# Nanobody swaps on a helix and strand of LAMTOR5

The binder covered a largely hydrophobic surface where a helix lay beside a strand and its adjoining loop. The target was late endosomal/lysosomal adaptor and MAPK and MTOR activator 5 (LAMTOR5) from Parachela.

Target sequence: MEAQLEKNIREVMNQPQVTGAMCIDRKGLCLTAKGNADSSAAGFLSEISKFANQIVSSDGDSPVVALEYSKSQILLKGGESVCTVIYKEKQQK

Starting nanobody: QVQLQESGGGLVQAGGSLRLSCAASGRISSIVADGWFRKAPGKEREFVAAIKRKDNKPYYADSVKGRFAFSRDNAKNTVYLQMNSLKPEDTAVYYCVALDFVSYYGGPPLFSLYWGQGTQVTVSS

Predicted structure:
């Protein structure tokens, strides 16, 4: 059961500035999407996550990759079986 | 902030060769890896090749392995993709990418991904 993954998506959607979230499997298939997450980009985002994990992953630490846009960003965190994707608005802290 | 500029694309007949270049500028000292992705008509962007700066070991997608060679010129802050034995299926816009280390602060390591503008490669039969 991937209860931790579903819990993480729920918790992320409750955070400020988060506008969407998505989970993607190893084949690039969207498992769940919430908010303004664009499931049609799942394959592309999966490829980025795989690239980052292969290059910069270290023991026990999966990297977070940011795709930066003028008013928003997309955060990717890969895992063994799923990639978690978070859509955020950029705001002053 | 990292700027990437691709060059070397063009029209070539099947079986031919092209060499793509990607020059990096800006705040490039924290880049840990360079890579190439491509977007073919009707397909999502896909991984082509990457190189990790620390060990200079290249990685290739299965579809290009043995035909493409990725290299880096550290002195010029430039990476190259030598594309040999080109096929019509290699027709795509090729994008250079750089993976830039940002922070460990407060959690897992954070990286930013930068993209170039893309360069068109067309392989005619």
């Amino acid at each position: 059961m991937e209860a931790q993954l579903e819990k993480n998506i729920r918790e992320v959607m409750n955070q400020p500035q988060v506008t969407g979230a998505m989970c993607i499997d190893r084949k690039g298939l969207c498992l769940t999407a919430k908010g303004n997450a664009d499931s049609s980009a799942a394959g592309f985002l999966s490829e980025i996550s795989k690239f980052a994990n292969q290059i910069v992953s270290s023991d026990g630490d999966s990297p977070v990759v940011a795709l930066e846009y003028s008013k928003s960003q997309i955060l990717l965190k890969g895992g063994e079986s799923v990639c978690t994707v978070i859509y955020k608005e950029k705001q002053q802290k | 902030q990292v700027q990437l500029q691709e060059s070397g694309g063009g029209l070539v007949q099947a079986g031919g060769s092209l060499r793509l270049s990607c020059a990096a500028s800006g705040r490039i000292s924290s880049i840990v890896a360079d890579g190439w992705f491509r977007k073919a008509p009707g397909k999502e962007r896909e991984f082509v090749a990457a190189i990790k700066r620390k060990d200079n070991k290249p990685y290739y997608a299965d579809s290009v392995k043995g035909r493409f060679a990725f290299s880096r010129d550290n002195a010029k802050n430039t990476v190259y993709l030598q594309m040999n034995s080109l096929k019509p299926e290699d027709t795509a816009v090729y994008y250079c990418v750089a993976l830039d280390f940002v922070s460990y602060y407060g959690g897992p390591p954070l990286f930013s991904l930068y993209w170039g503008q893309g360069t068109q490669v067309t392989v005619s039969s």

Nothing was measured: the structures were computed, and every verdict on binding rested on a predicted score for the interface. Residues were numbered sequentially along each chain, without an antibody numbering scheme. Each mutant was made from the running best, initially the starting nanobody, and compared with it.

## 1. K52I

K52I, in CDR2, came out behind in the prediction. Lys52 had rested against target Ile55 and hydrogen-bonded to its backbone, whereas the mutant had no reliable placement. A short, branched hydrocarbon probably suited this helix end less than a long chain with a charged tip.

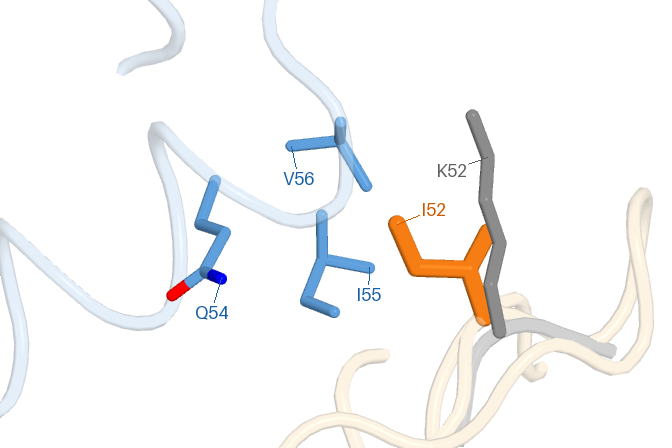
K52I laid onto the earlier pose near target Gln54, Ile55 and Val56, with the old side chain gray, the new one orange and target residues blue. The close-ups each come from a single predicted structure, whose polar contacts are dashed; the description keeps to bonds found in a majority of the models.

## 2. P108G

P108G, in CDR3, left the prediction about level. Pro108 had lain against target Val64 and Lys77, while glycine only grazed Asp61 and Ser62. A few contacts shifted elsewhere, and the proline ring appeared dispensable.

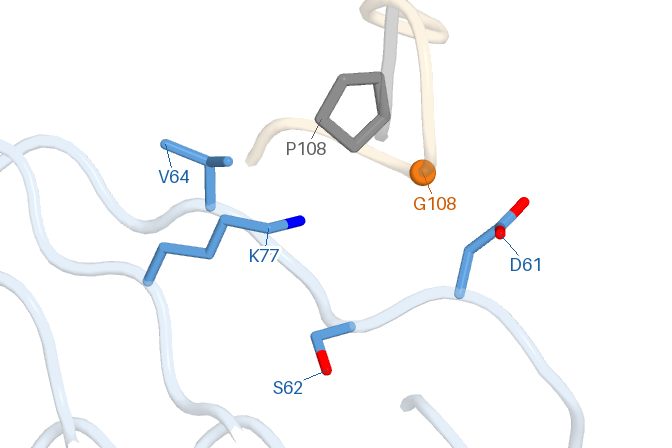
P108G beside target Asp61, Ser62, Val64 and Lys77.

## 3. A50S, V97L, L99P

Together, A50S, V97L and L99P had a strongly negative predicted effect, leaving no dependable pose. All three original residues had touched target Phe51, Val97 only lightly, and Leu99 had also reached Ala52 and Val56. Disturbing this hydrophobic cluster was a likely cause, though no swap was isolated.

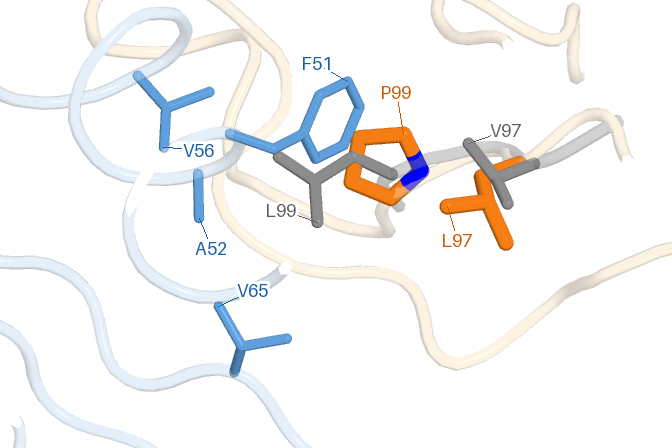
L99P and V97L laid onto the earlier pose near target Phe51, Ala52, Val56 and Val65.

## 4. Y59R, L99I, L113N

The mutant carrying Y59R, L99I and L113N was far inferior by the score and could not be placed with confidence. Binder Tyr59 had covered target Gln54 and Ile55, Leu99 the helix face, and Leu113 both Ile48 and Leu67. A polar amide between those last two hydrocarbons was one plausible cost.

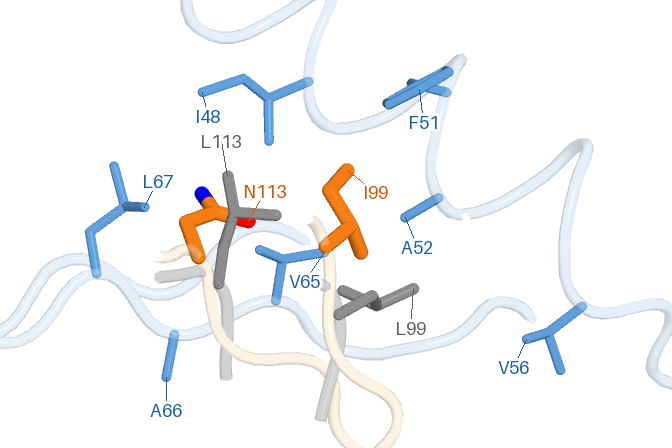
L113N and L99I among target Ile48, Phe51, Ala52, Val56 and Leu67.

## 5. G35Y, A50Y, L110Q

G35Y, A50Y and L110Q came out far behind in the prediction, with an uncertain pose. Gly35 had made no stable contact, Ala50 had met target Phe51, and Leu110 had met target Val64. Two tyrosines replacing tiny residues may have crowded the helix.

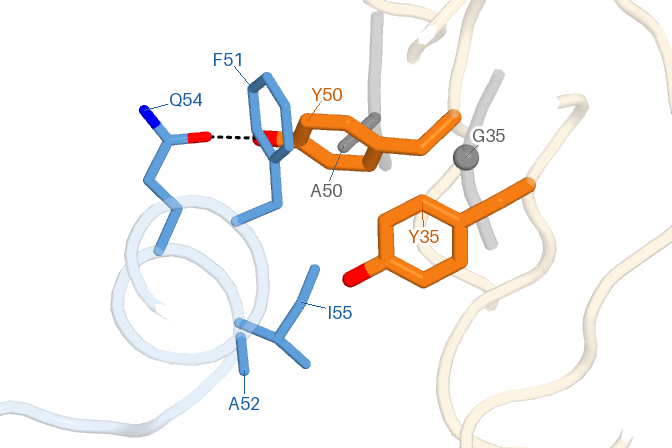
A50Y and G35Y near target Phe51, Ala52, Gln54 and Ile55.

## 6. L99G, P108F, L110P

For L99G, P108F and L110P, the predicted effect was heavily negative, and no trustworthy complex emerged. Glycine removed the side chain that had covered target Phe51, Ala52 and Val56. The other swaps altered both residues lying on target Val64, and the new proline may have distorted CDR3.

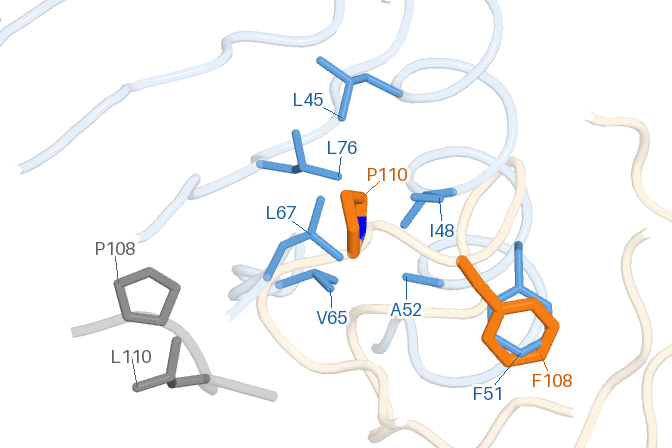
P108F and L110P laid onto the earlier pose, with target Ile48, Phe51, Val65 and Leu67.

## 7. D34L, P109F, L113Y

Combining D34L, P109F and L113Y gave a much inferior score and no settled pose. Asp34 had only brushed target Phe51, but Pro109 and Leu113 had made backbone hydrogen bonds to target Val64 and Ala66. The new bulk at 109 or a buried hydroxyl at 113 might have upset that pairing.

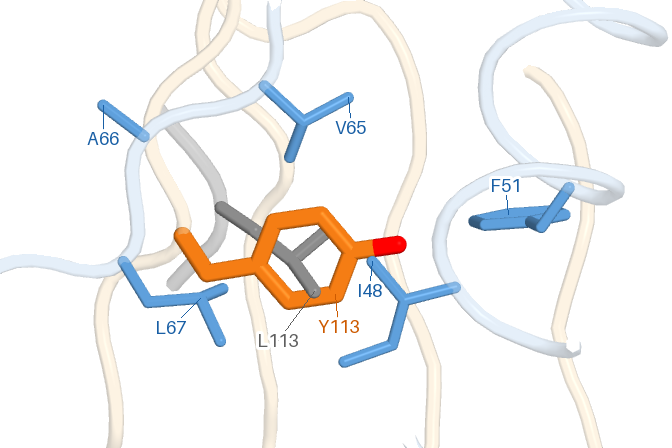
L113Y among target Ile48, Phe51, Val65, Ala66 and Leu67.

## 8. V32T, Y59F, S112P

V32T, Y59F and S112P came out behind in the prediction, and the binder docked differently. Position 32 left target Val56 to graze Lys77, and position 59 lost Gln54 and Ile55. Position 112, formerly skimming target Ala66 and Glu68, now lay against Asn8 and hydrogen-bonded to it through the binder backbone. Proline may have fitted poorly within the original strand pairing.

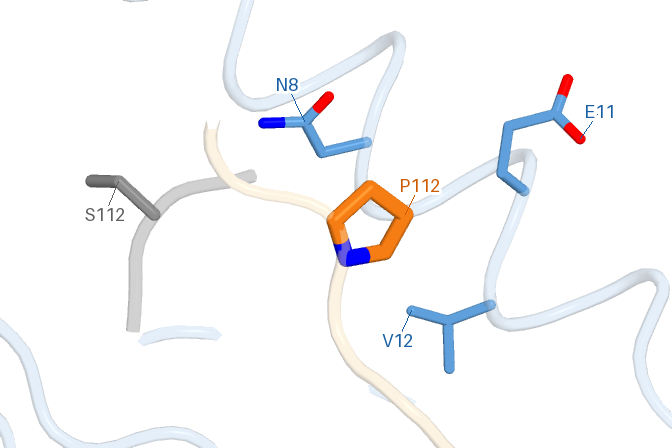
S112P near target Asn8, Glu11 and Val12, with the old binder laid onto the new pose.

## 9. V32M

V32M, in CDR1, made no real difference to the score. Methionine gave up valine's contact with target Val56, and binder Glu44 lost a hydrogen bond to the backbone of target Phe44. Both interactions therefore seemed peripheral.

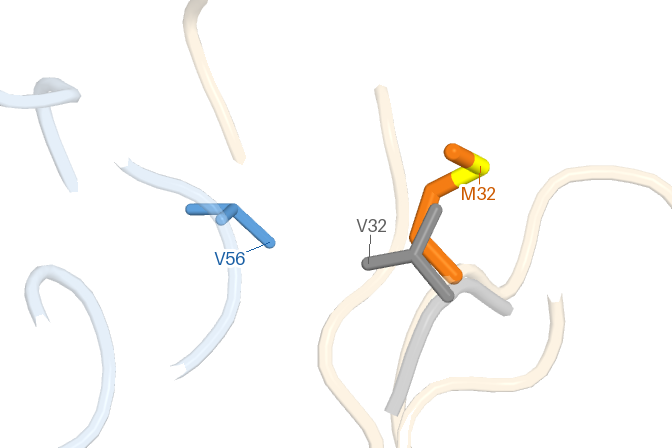
V32M beside target Val56.

## 10. K52L

K52L was far inferior by the score. Lysine's packing and hydrogen bond at target Ile55 gave way to an unresolved pose. With isoleucine also behind, the inference was that this position needed more than hydrophobic contact.

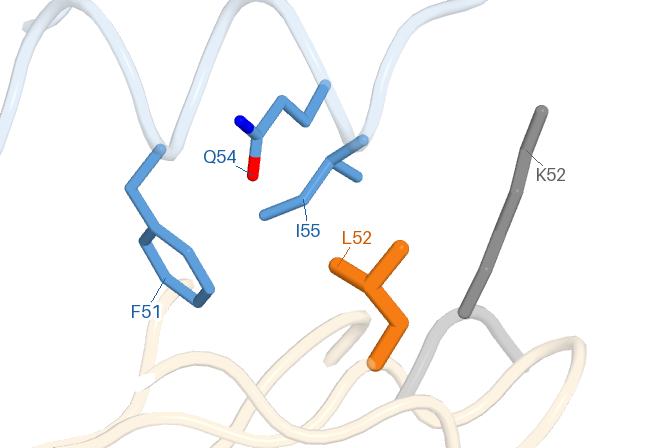
K52L near target Phe51, Gln54 and Ile55.

## 11. P109R

P109R came out ahead in the prediction and became the running best. Proline had leaned on target Pro63. Arginine kept the backbone pairing with target Val64, but also lay against Val56 and hydrogen-bonded to its backbone, while binder Leu99 lost its Val56 contact. Exposed carbonyls at a helix end generally welcome a positive hydrogen-bond donor, which may explain the gain.

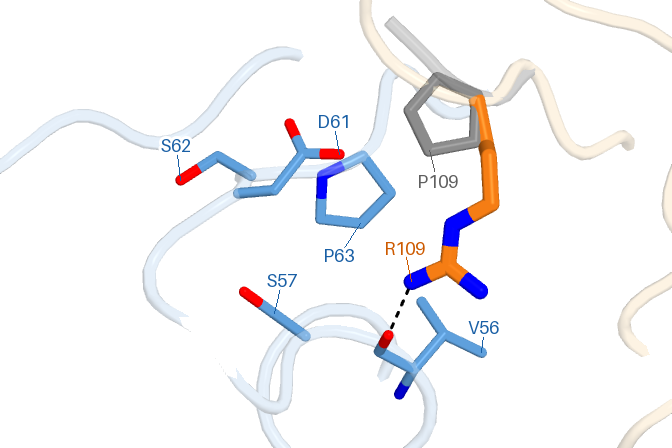
P109R beside target Val56, Ser57, Asp61, Ser62 and Pro63.

## 12. L99S

The predicted effect of L99S was severely negative, with no credible pose. In the running best, Leu99 had covered target Phe51, Ala52 and Ile55, which a small polar serine could hardly do. This lone swap suggested that changing Leu99 had also contributed in mutants 3, 4 and 6.

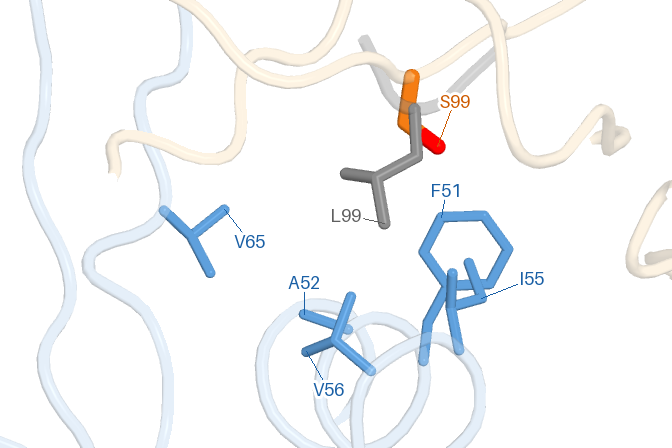
L99S facing target Phe51, Ala52, Ile55, Val56 and Val65.

## 13. A33F, F111V

A33F with F111V came out far behind in the prediction and lacked a convincing placement. Ala33 had sat against target Ile55. Phe111 had covered target Val56 and Pro63 while its backbone paired with Val64 and Ala66. Crowding at 33, a cavity at 111, or both could have been responsible.

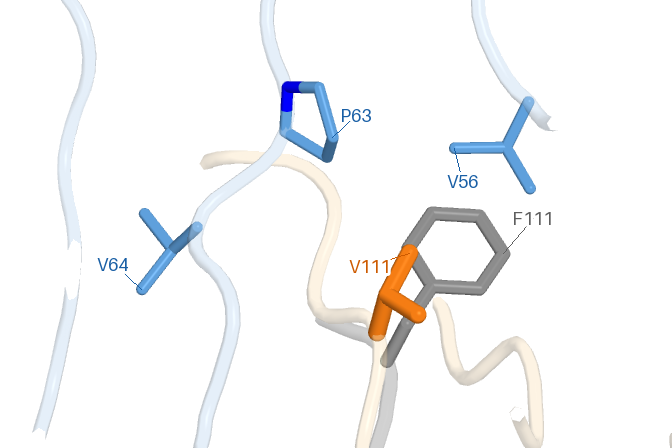
F111V near target Val56, Pro63 and Val64.

## 14. A50E, S112Y, L113V

By the score, A50E, S112Y and L113V were greatly inferior, and the pose was again unreliable. Glutamate put a charge where alanine had met target Phe51, and tyrosine enlarged a residue that had skimmed Ala66 and Glu68. Valine shortened the side chain spanning target Ile48, Phe51 and Leu67. Their separate costs remained unknown.

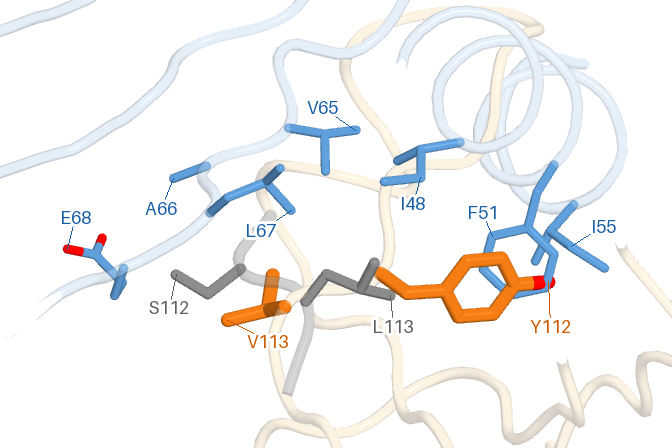
L113V and S112Y laid onto the earlier pose near target Ile48, Phe51, Ala66, Leu67 and Glu68.

## 15. S112T

S112T had a positive predicted effect and was carried forward. Like serine, threonine scarcely touched target Ala66 and Glu68, so its own contacts did not explain the result. Elsewhere, binder Phe37 gained target Ile48, and binder Arg109 gained target Asp59. Threonine's preference for extended backbones may have steadied CDR3.

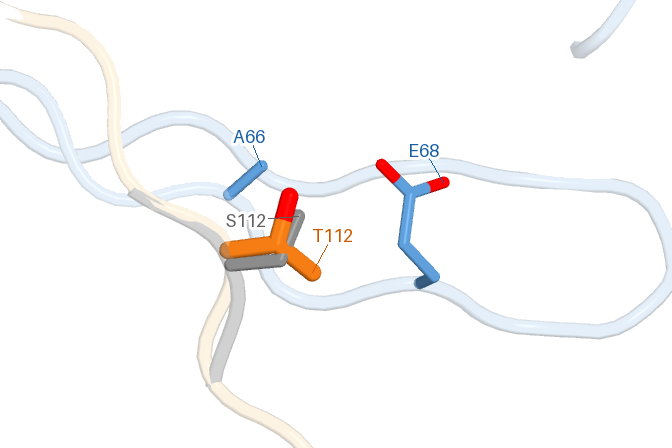
S112T beside target Ala66 and Glu68.

## 16. A33G, K52R, L110H

The mutant with A33G, K52R and L110H was superior by the score and became the running best. Gly33 nearly lost contact with target Ile55, which binder Val32 picked up. Arg52 stayed against Ile55 without lysine's hydrogen bond, so length and charge perhaps mattered more than that bond. His110 kept leucine's contact with target Val64, and binder Arg109 gained a salt bridge to target Asp61. No single swap could be credited.

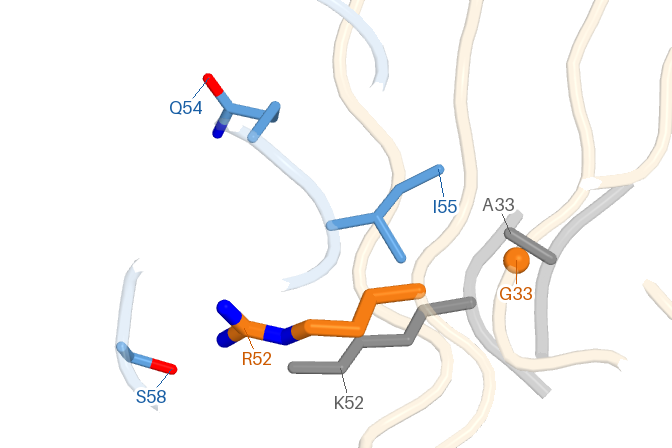
K52R and A33G near target Gln54, Ile55 and Ser58.

## 17. P108S, L113F

P108S and L113F came out ahead in the prediction, and both were kept. Ser108 traded proline's contact with target Val64 for a hydrogen bond to Lys77. Phe113 retained target Ile48, Phe51 and Leu67 and the backbone bond to Ala66, perhaps filling the space more fully. Binder Phe37 gained target Phe44, while binder Trp115 lost Ile48. Either swap could have supplied the benefit.

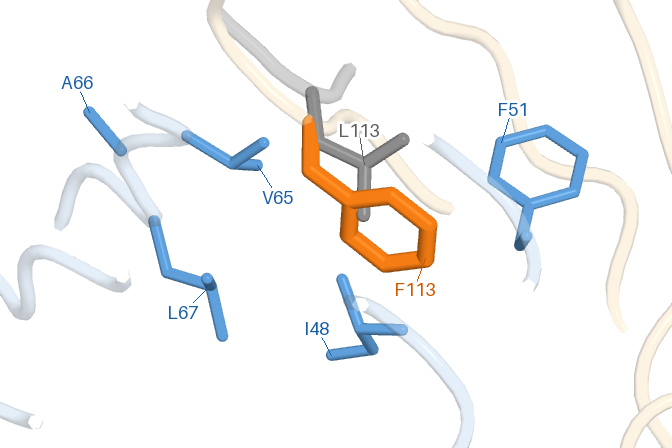
L113F among target Ile48, Phe51, Val65, Ala66 and Leu67.

## 18. G33D, G35A, R109Y

G33D, G35A and R109Y had a sharply negative predicted effect and yielded no firm pose. The glycines had only brushed target Ile55 and Phe51, respectively, but may have left little room for side chains. Tyrosine also displaced the arginine that had hydrogen-bonded to the backbone of target Val56.

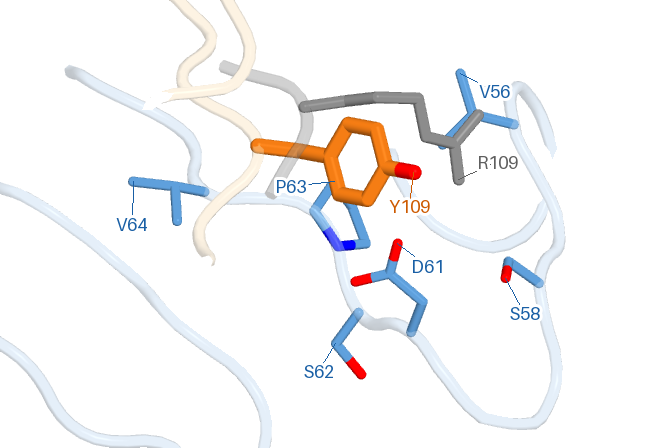
R109Y laid onto the earlier pose near target Val56, Ser58, Asp61, Pro63 and Val64.

## The resulting design

Mutant 17 was the overall best, carrying A33G, K52R, P108S, P109R, L110H, S112T and L113F. It came out far ahead of the start in the prediction, with a confidently modelled interface. Arg109's contacts with target Asp59 and Asp61 had not persisted.

Final nanobody: QVQLQESGGGLVQAGGSLRLSCAASGRISSIVGDGWFRKAPGKEREFVAAIRRKDNKPYYADSVKGRFAFSRDNAKNTVYLQMNSLKPEDTAVYYCVALDFVSYYGGSRHFTFYWGQGTQVTVSS

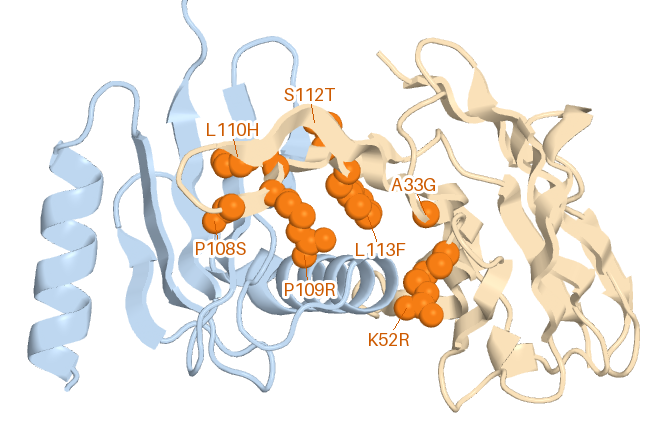
The whole final complex, with the target pale blue, the binder pale orange and side chains differing from the start as orange spheres.

## What this target wanted

The predictions favored hydrophobic cover for the target helix around Phe51, supplied by binder Phe37, Phe47, Ala50, Val97, Leu99 and Phe113. Leucine at 99 had the most direct support. They also favored an extended CDR3 whose backbone at 109, 111 and 113 paired with target Val64 and Ala66, with Phe111 covering Val56 and Pro63.

Around that core, the score preferred lysine or arginine at binder position 52, arginine at 109 and threonine at 112, each with support from single swaps. Positions 32, 108 and 110 accepted some variation, including serine at 108 beside target Lys77.

The clearest things to avoid, by prediction, were leucine or isoleucine at 52 and serine at 99. Larger residues at 33, 35 and 50, aromatics at 109, proline at 110 or 112, valine at 111, and smaller or polar residues at 113 also fared badly, but only in combinations, so those warnings remained tentative.